Mutating a minibinder against isopentenyl-diphosphate Delta-isomerase

The target is isopentenyl-diphosphate Delta-isomerase from Candidatus Gottesmanbacteria.

Target sequence: MSKFHNLSGERKLQLLVLCDRQGHPLGTATRQECHQGEGKTHLAFIAFIVNSRKEILLTQRGRYKSLWPLYWDASTISHILPGETVEQAANRRGKEELGVDAQFQKIGSFFYTAKYLNRAENEYCYVLITKTDTAIDPNPKEIAQYKMITINNLKQDIKLHPNKYTPWLRIALNKI

Starting binder sequence: FFDANMTEEDARRIIQEAKEHMAGFKERYADFQKHAGKMSEEDREEAADNLAENYSDIIEQQKIDGERIAYWKRNR

The predicted pose of the binder on its target:
């Protein structure tokens, strides 16, 4: 369950790290508060697994997500929880979503907003990468499909079919 | 606020996007109905809540879009 879904009661109360548009922490708020209305800026990450053939792992968001269902996305994407480093968050979600014991390394960041219907996302998002050929074990609760694709082919397909892909994937791709 | 600079192409795009969202929702809801019996109670409730929220968002966006298009038609 990535950064854009609303969950049954308990996950709606999960605390996220509020921040300014430069990623400086400002406190906490619940996941629900961060995604209501125009949203509140909070910390997130987007992470890429790249294999030795220079292909990246893409994942398709689950069909029962409330936001951007079935859109193609990076390898793992989520919020940063209070008390985590960005690497800890990415490594935790890589294990939870993909069954991968990888060590992701931060390589950049960006601020973005996006809209899906009448909902908004408002994040300072860190970009991470790991290079590995390790087999994955995708969590079917979170991931509808997955594939490996070269960065060049992905950039071309985004140009041809931009609405297949999450808005933040397009931005993050320029950092790798 | 509604934008009086909307083109006819913009209005058609808005209508088409609304249809695509609803069609996509109907497909995902049908899939949920087919597979709900094999889901844990927690996963089923979470999926149902998410689908209900998605449906509500689609309906609200259609209402907003309808008002935008009606305003544009009156003022073009």
């Amino acid at each position: 369950m990535s950064k854009f879904h609303n969950l049954s009661g308990e996950r709606k109360l999960q605390l996220l790290v509020l921040c300014d548009r430069q990623g400086h922490p400002l406190g906490t708020a619940t996941r629900q508060e961060c995604h209501q209305g125009e949203g509140k800026t909070h910390l997130a990450f987007i992470a890429f697994i790249v294999n030795s053939r220079k292909e990246i792992l893409l994942t398709q968001r689950g069909r029962y997500k409330s936001l951007w269902p079935l859109y193609w996305d990076a390898s793992t994407i989520s919020h940063i929880l209070p008390g985590e480093t960005v690497e800890q968050a990415a490594n935790r979600r890589g294990k939870e979503e993909l069954g991968v014991d990888a060590q992701f390394q931060k390589i950049g960041s960006f601020f973005y907003t996006a809209k899906y219907l009448n909902r908004a996302e408002n994040e300072y998002c860190y970009v991470l990468i790991t290079k590995t050929d390790t087999a994955i074990d995708p969590n079917p609760k979170e991931i509808a499909q997955y594939k490996m694709i070269t960065i060049n082919n992905l950039k071309q397909d985004i140009k041809l079919h931009p609405n297949k892909y999450t808005p933040w994937l397009r931005i993050a791709l320029n950092k790798i | 606020f509604f934008d009086a600079n909307m083109t006819e192409e913009d209005a058609r795009r808005i209508i088409q996007e609304a249809k695509e969202h609803m069609a996509g929702f109907k497909e995902r809801y049908a899939d949920f109905q087919k597979h709900a019996g094999k889901m844990s109670e927690e996963d089923r409730e979470e999926a149902a809540d998410n689908l209900a929220e998605n449906y509500s968002d689609i309906i609200e966006q259609q209402k907003i879009d309808g008002e935008r298009i009606a305003y544009w038609k009156r003022n073009r």

Every structure and every verdict on binding here is computed; none is a laboratory measurement.

The parent is always the best design so far, which at this point is the starting design. On the binder's helix 2, E46 forms a salt bridge with the target's R11, and its neighbor A47 rests against the target's Y64. A mutant carries E46R and A47L. Determine whether it is predicted to retain, exceed or fall short of the parent's binding.

It falls short, so the parent stays. In the model R46 has only slight contact with the target's K141, while L47 still rests against Y64. Elsewhere, the binder's F32 loses a backbone hydrogen bond to Y64, and N50 loses its contact with the target's S66. A likely reason is charge: R46 brings a positive group to a spot where the target already offers R11 and K141.

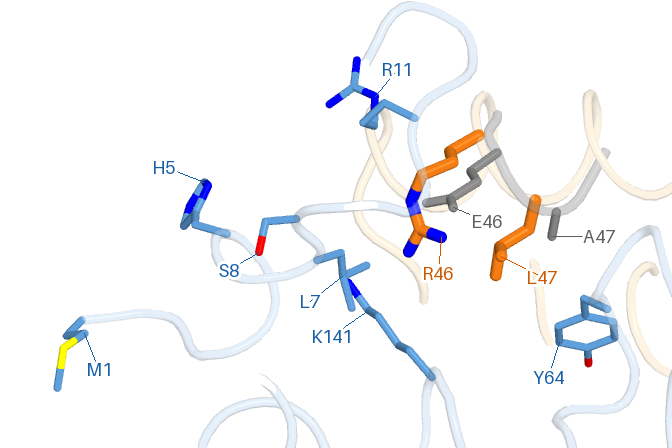
Close-up of E46R and A47L, with the old side chains in gray, the new ones in orange and the target's residues, including R11, Y64 and K141, in blue. Dashes in these pictures mark polar contacts in a single prediction; the discussion ignores those that don't recur across predictions.

Two acids on the binder's helix 2 are shortened together: E45D and E53D. E45 has no lasting contact with the target. E53 lies against the target's S66 and R119 and forms a salt bridge with R119. Is predicted binding lower or higher after these mutations?

Neither; it is essentially the same, and the parent stays. D45 still touches nothing, and D53 now forms its salt bridge with the target's K12 instead of R119. The shorter acid keeps its negative charge and finds another positive partner, which may be why little changes.

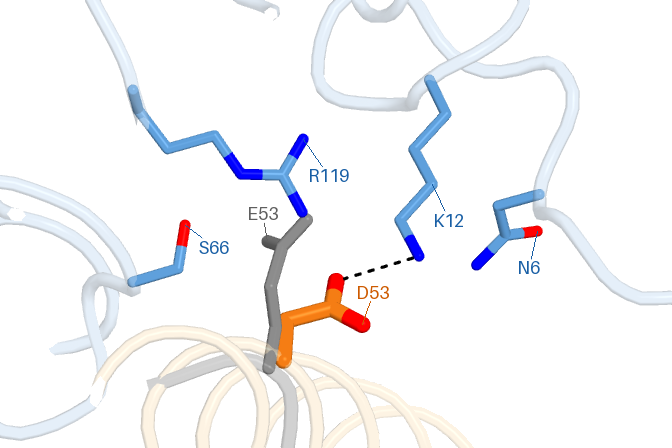
Close-up of E53D, with the target's N6, K12, S66 and R119.

Next come D49E and N54M, both on helix 2. In the parent, D49 grazes the target's S8, and N54 has slight contact with the target's S66, Y116 and L117. Would swapping the parent for this mutant improve the predicted binding?

No, it is a large setback, and the parent stays. E49 gains a salt bridge with the target's K12, as does the binder's E53, yet E53 leaves R119. M54 only grazes K65, S66, P69 and L117. The binder's R28 also lets go of the target's L70, and M39 of Y64. These scattered losses may outweigh the new charge pairs, but the contacts do not show which mutation is to blame.

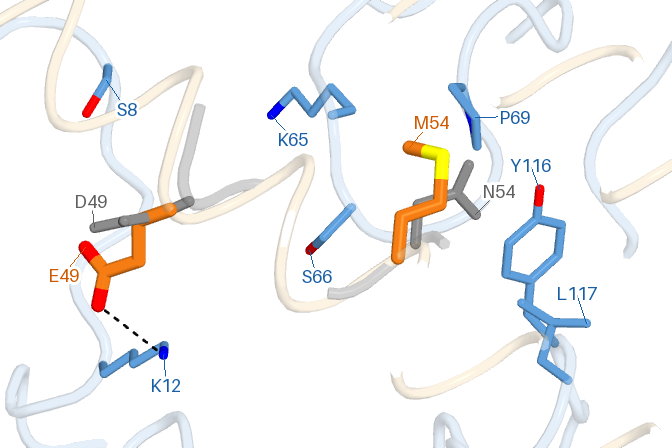
Close-up of N54M and D49E, with the target's S8, K12, K65, S66, P69, Y116 and L117.

Now consider F32H, I58E and E60R. F32, on helix 1, lies against the target's Y64 and makes a backbone hydrogen bond to it. On helix 2, I58 rests against the target's L117, and E60 grazes N118. Is this mutant predicted to bind worse than the parent?

Yes, much worse, and the parent stays. H32 still lies against Y64, but the backbone hydrogen bond is gone. E58 still touches L117, and R60 now rests against N118. One plausible cause is the charged E58 facing the hydrophobic L117, though the three mutations cannot be separated.

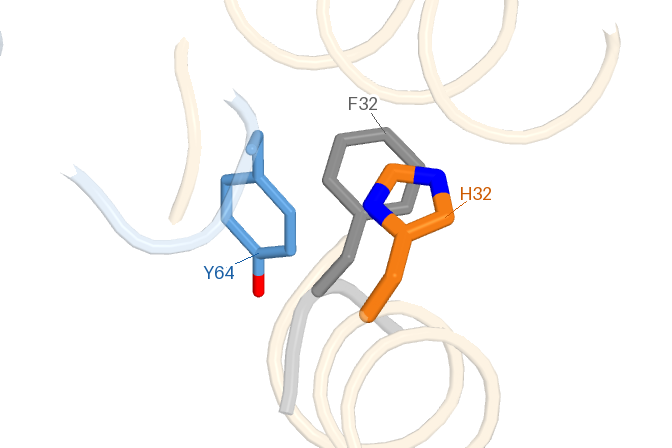
Close-up of F32H, with the target's Y64.

R28 sits on the binder's helix 1 and lies against the target's R63, P69 and L70. N50, on helix 2, hydrogen-bonds to the backbone of Y64 and touches S66. A mutant carries R28E and N50Y. Determine whether its predicted binding retains, exceeds or falls short of the parent's.

It falls far short, and the parent stays. The model does not place this mutant reliably on the target, so the new contacts cannot be read. E28 is shorter than R28 and opposite in charge, so the old contacts probably do not survive intact, but N50Y may matter just as much.

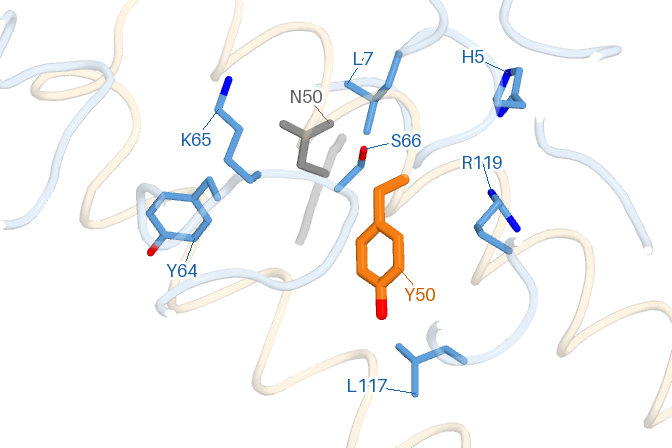
Close-up of N50Y, with the target's H5, L7, Y64, K65, S66, L117 and R119.

The next mutant pairs R28Q with Q61Y. R28 has the contacts just described. Q61, on helix 2, rests against the target's L117 and hydrogen-bonds to the backbone of N118. Is predicted binding lower or higher after these mutations?

Lower, by a large margin, so the parent stays. Again the predicted placement is too uncertain to give new contacts. Q28 removes the positive charge without reversing it and is also shorter, so lost reach is one possible reason. Q61Y remains another suspect.

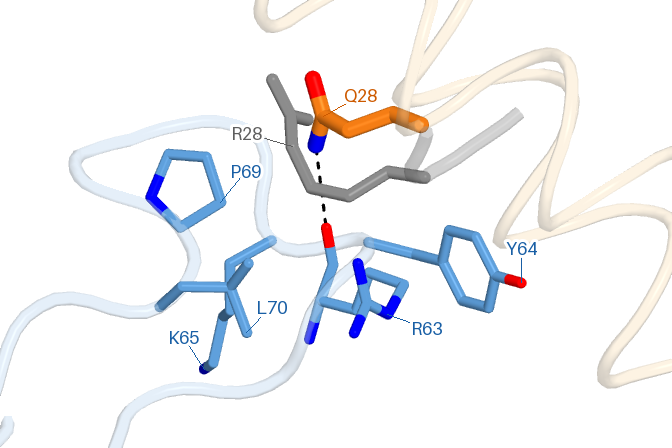
Close-up of R28Q, with the target's R63, Y64, K65, P69 and L70.

Three mutations now come together: R28D, E46Y and N50W. The parent still has R28 against R63, P69 and L70, E46 paired with R11, and N50 bonded to the backbone of Y64 and touching S66. Would swapping the parent for this mutant improve the predicted binding?

No, it is a large setback, and the parent stays. No trustworthy placement emerges, so contacts cannot explain the result directly. D28 is far too short to cover what R28 covers. E, Q and D have now all accompanied large predicted losses at position 28, but always alongside another mutation.

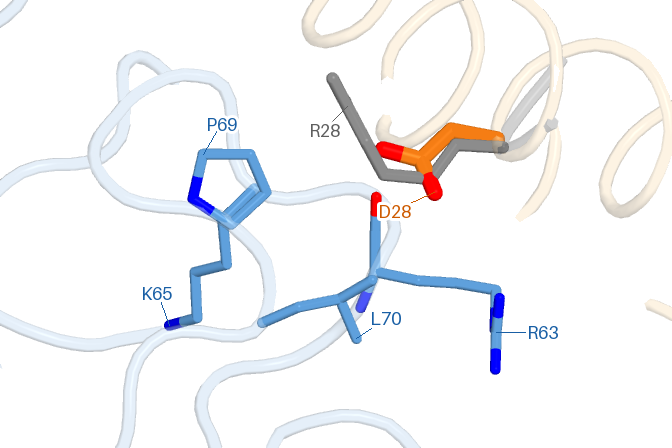
Close-up of R28D laid onto the parent's pose, with the target's R63, K65, P69 and L70.

The mutations here are F32Y and D57F. F32 lies against the target's Y64 and makes a backbone hydrogen bond to it. D57, on helix 2, touches the target's L117, N118 and R119 and forms a salt bridge with R119. Is the mutant predicted to bind worse than the parent?

No, it is better, and it becomes the new parent, carrying Y32 and F57 forward. Y32 keeps its contact with Y64 but not the backbone bond. F57 lies against S66, L67, L117 and R119. The binder's N54 gains contact with S66 and a hydrogen bond to Y116, and E60 gains one to N118, while M39 and N50 lose contacts. The hydrophobic F57 probably suits L67 and L117 better than a charged side chain does, although F32Y may share the credit.

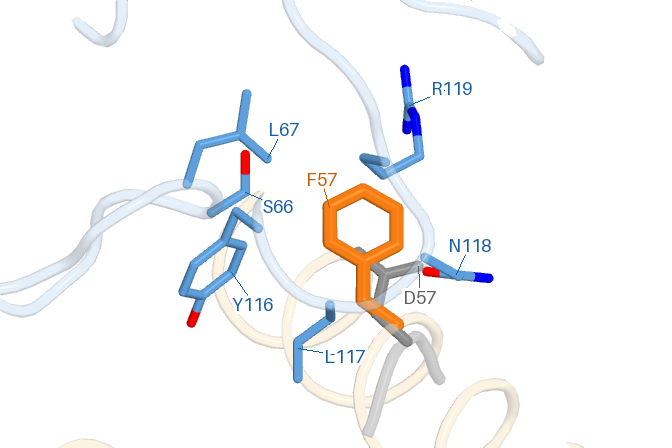
Close-up of D57F, with the target's S66, L67, Y116, L117, N118 and R119.

From this parent, a mutant carries H35N, D49E and F57N. H35, on helix 1, grazes the target's Y64; D49 makes no lasting contact; F57 lies against S66, L67, L117 and R119. Determine whether predicted binding is retained, exceeded or falls short.

It falls short, and the parent stays. N35 still grazes Y64, and E49 gains a hydrogen bond to the target's S8 and a salt bridge with K12. N57 keeps L117 and R119, adding a hydrogen bond to R119, but gives up S66 and L67. The smaller, polar N57 likely covers this hydrophobic patch less well.

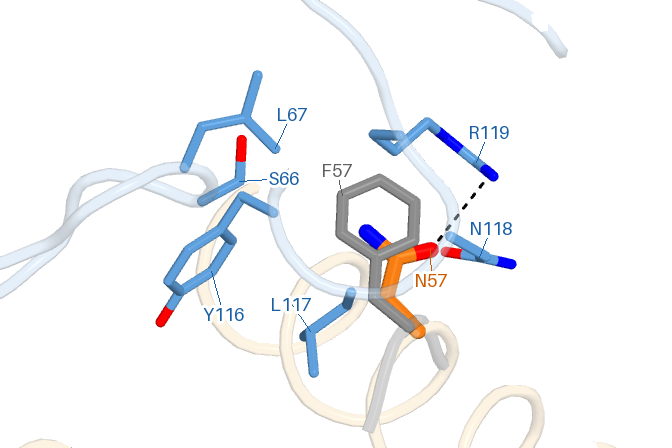
Close-up of F57N, with the target's S66, L67, Y116, L117, N118 and R119.

On helix 2, D43 forms a salt bridge with the target's K141, E46 forms one with R11, and F57 has the contacts just listed. The mutations are D43W, E46A and F57M. Is predicted binding lower or higher?

Neither; it is essentially the same, and the parent stays. W43 rests against the target's P140 and K141, A46 touches nothing, and M57 covers S66, L67, Y116, L117 and R119. M57 is hydrophobic like F57, which may help explain the even result. The loss of the E46 salt bridge brings no net penalty in this combination.

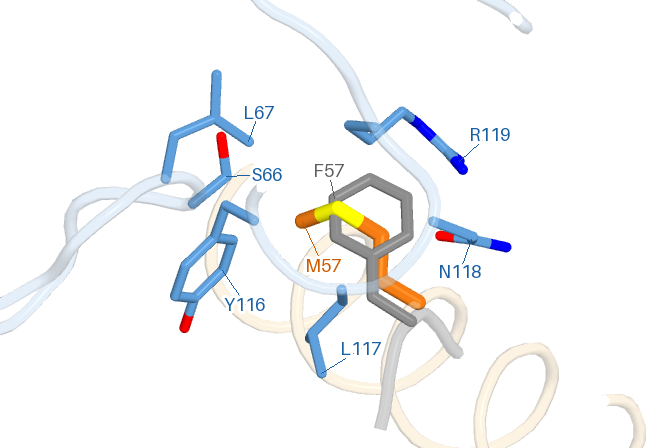
Close-up of F57M, with the target's S66, L67, Y116, L117, N118 and R119.

The next mutant has E46D, F57N and Y71F, all on helix 2. E46 pairs with the target's R11, F57 lies against S66, L67, L117 and R119, and Y71 has no lasting contact. Would swapping the parent for it improve the predicted binding?

No, it is a setback, and the parent stays. D46 leaves R11, touches N6 and hydrogen-bonds to the backbone of S8. N57 rests against L117, N118 and R119, with a hydrogen bond to R119, but again misses S66 and L67. F71 still touches nothing. Polar N57 accompanies a loss for the second time, though E46D could contribute.

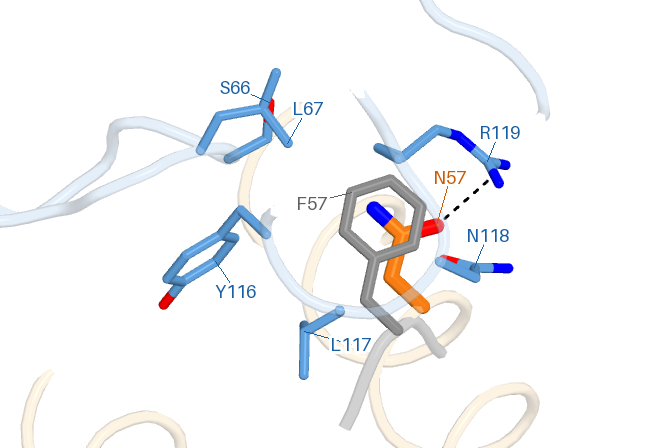
Close-up of F57N, with the target's S66, L67, Y116, L117, N118 and R119.

I58 and I64 both sit on helix 2. I58 rests against the target's L117, and I64 grazes N118. The mutations are I58A and I64T. Is the mutant predicted to bind worse than the parent?

Yes, it is worse, and the parent stays. A58 scarcely reaches L117, and T64 loses touch with the target. The binder's H21 also leaves Y116, and F57 leaves S66. The small A58 probably fills too little space beside L117, although I64T is not ruled out.

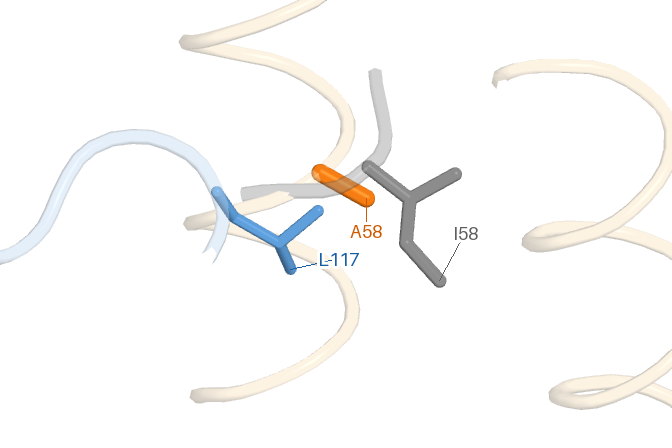
Close-up of I58A, with the target's L117.

Now D43S and E53K are combined. D43 forms a salt bridge with the target's K141. E53, in this parent, touches S66 and hydrogen-bonds to it. Determine whether the mutant is predicted to retain, exceed or fall short of the parent's binding.

It falls short, and the parent stays. S43 hardly meets K141, and K53 sits near the target's K12, positive beside positive. The binder's E60 exchanges its hydrogen bond to N118 for simple contact. Both mutations remove a negative charge from a positively charged neighborhood, a likely reason that does not single out either one.

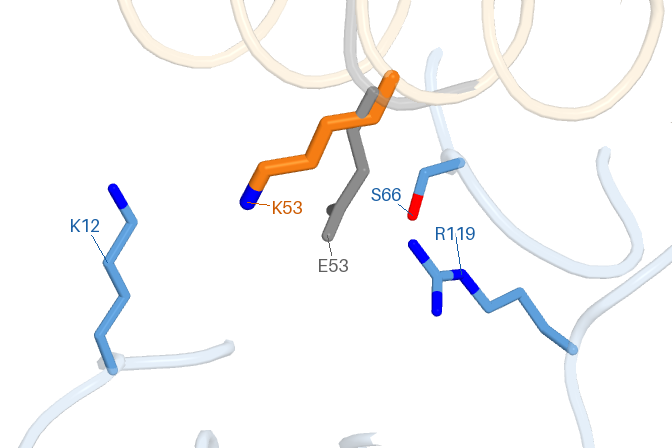
Close-up of E53K, with the target's K12, S66 and R119.

Here the mutations are Y32V on helix 1 and E53D on helix 2. Y32 lies against the target's Y64, while E53 touches and hydrogen-bonds to S66. Is predicted binding lower or higher?

Lower, by a large margin, so the parent stays. V32 still touches Y64, and D53 forms a salt bridge with K12, but the binder's L51 loses Y64 and N54 loses S66. E53D made little difference alongside E45D in the starting design, so suspicion falls on V32, which has no aromatic ring to set against Y64.

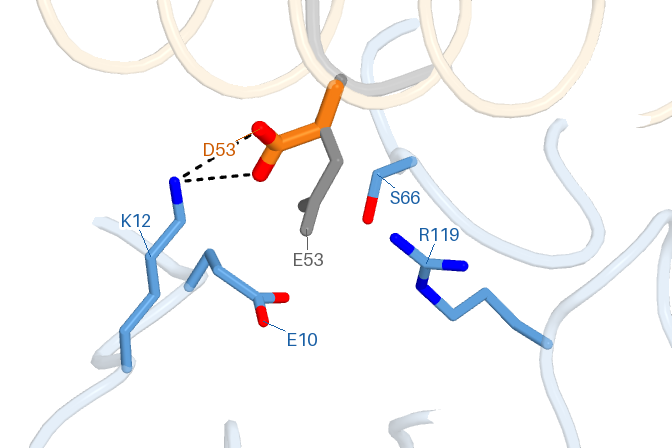
Close-up of E53D, with the target's E10, K12, S66 and R119.

A mutant carries E46Y and Q61L. E46 pairs with the target's R11; Q61 rests against L117 and hydrogen-bonds to the backbone of N118. Would swapping the parent for it improve the predicted binding?

No, it is a setback, and the parent stays. Y46 moves to K141 and drops the salt bridge. L61 keeps L117 but cannot replace the side-chain hydrogen bond to N118. The binder's N54 also loses its bond to Y116, and F57 its contact with S66. Lost polar pairing is a fair inference, with the two mutations unresolved.

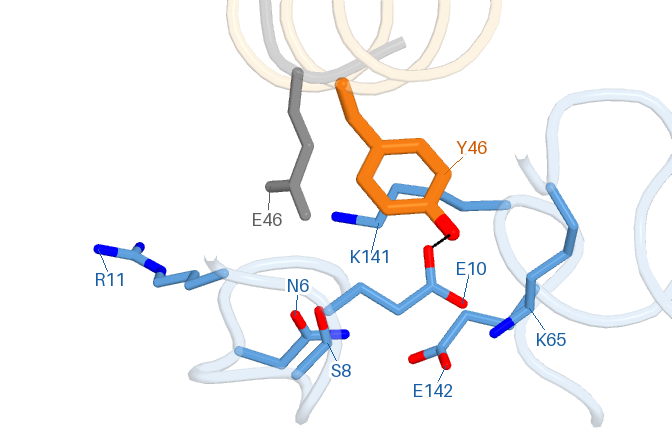
Close-up of E46Y, with the target's N6, S8, E10, R11, K65, K141 and E142.

Three helix 2 positions change together: D43E, E53I and F57I. D43 pairs with the target's K141, E53 touches and hydrogen-bonds to S66, and F57 lies against S66, L67, L117 and R119. Is the mutant predicted to bind worse than the parent?

No, it is better, and it becomes the new parent, carrying E43, I53 and I57 forward with Y32. E43 keeps the salt bridge, and I53 still touches S66. I57 lies against Y116, L117 and R119 and makes a backbone hydrogen bond to N118. The binder's M39 regains Y64, and Q61 adds a bond to N118. Keeping the acid by K141 and a hydrophobic side chain by L117 fits the gain, but the credit cannot be divided.

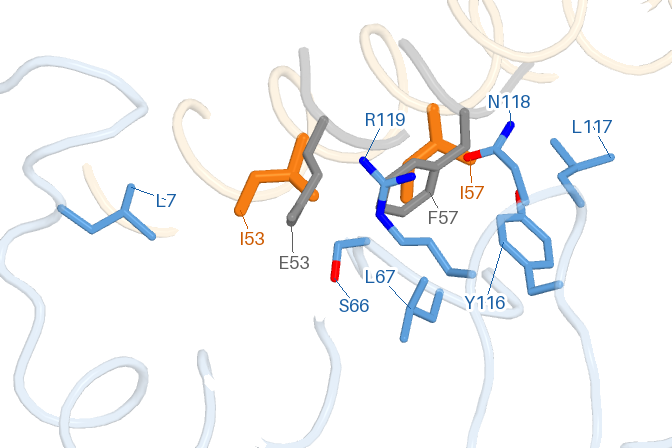
Close-up of F57I and E53I, with the target's L7, S66, L67, Y116, L117, N118 and R119.

From this parent, N50Y is paired with A52G. N50 now only grazes the target's Y64, K65 and S66, and A52 has no lasting contact. Determine whether predicted binding is retained, exceeded or falls short.

It falls short, and the parent stays. Y50 rests against S8 and S66, so the contacts alone do not explain the loss. G52 touches nothing, but glycine tends to loosen a helix, which may contribute.

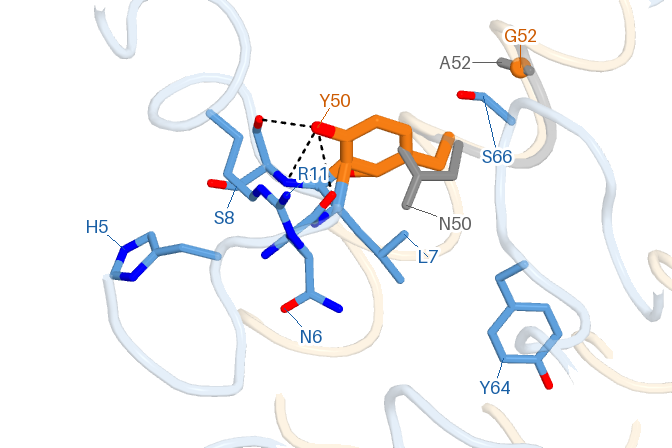
Close-up of N50Y and A52G, with the target's H5, N6, L7, S8, R11, Y64 and S66.

On helix 1, H21 rests against the target's L117, R28 lies against R63, P69 and L70, and H35 grazes Y64. The mutations are H21G, R28I and H35M. Is predicted binding lower or higher?

Lower, by a large margin, and the parent stays. The model gives no dependable placement to read. I28 is hydrophobic but lacks the length and charge of R28, a possible reason shared with the loss of H21's side chain.

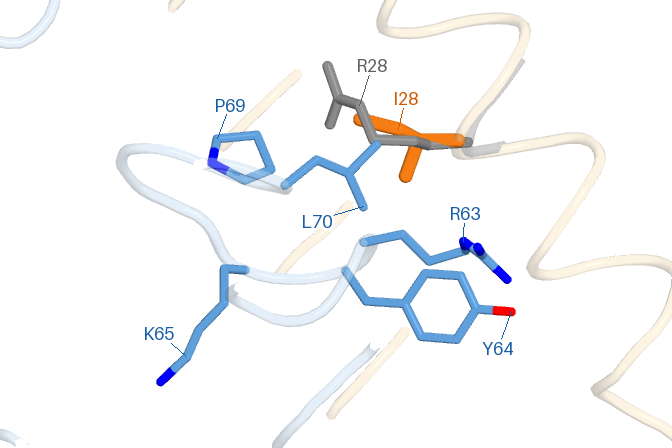
Close-up of R28I laid onto the parent's pose, with the target's R63, Y64, K65, P69 and L70.

The best design overall is therefore the parent carrying F32Y, D43E, E53I and D57I relative to the start, and it is predicted to bind better than the starting design.

Final binder sequence: FFDANMTEEDARRIIQEAKEHMAGFKERYADYQKHAGKMSEEEREEAADNLAINYSIIIEQQKIDGERIAYWKRNR

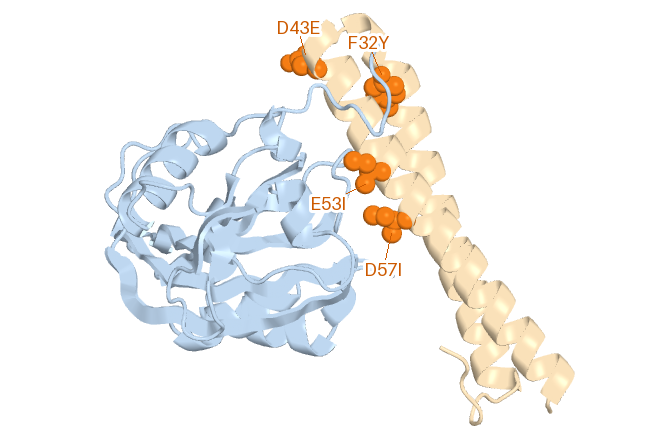
The whole final complex, with the target in pale blue, the binder in pale orange and the side chains that differ from the start as orange spheres.

What does this target want from a binder? On helix 1, the predictions favor keeping R28 against the target's R63, P69 and L70: E, Q, D and I all accompany large losses, though never alone. Position 32 favors a large aromatic side chain, F or Y, against Y64; H and V both appear in much weaker mutants.

On helix 2, position 57 favors an uncharged, hydrophobic side chain near L117. F and I appear in the improved designs and M holds even, while N accompanies two losses. Position 58 favors I over small A or charged E. Position 43 suits an acid facing K141; W is tolerated in one combination, while S accompanies a loss. Position 53 accepts I beside S66, but K near K12 is best avoided. Q61 is worth keeping for its hydrogen bonding to N118, and N50 is safer than Y or W, though the contacts do not fully say why.

Two cautions remain. New salt bridges are no guarantee: D49E gains one with K12 in two mutants, and both are predicted to be weaker. Nor is every existing one essential, since E46A costs nothing in its combination. Most mutations were tried in company, so these are leanings of the predictions, not isolated effects.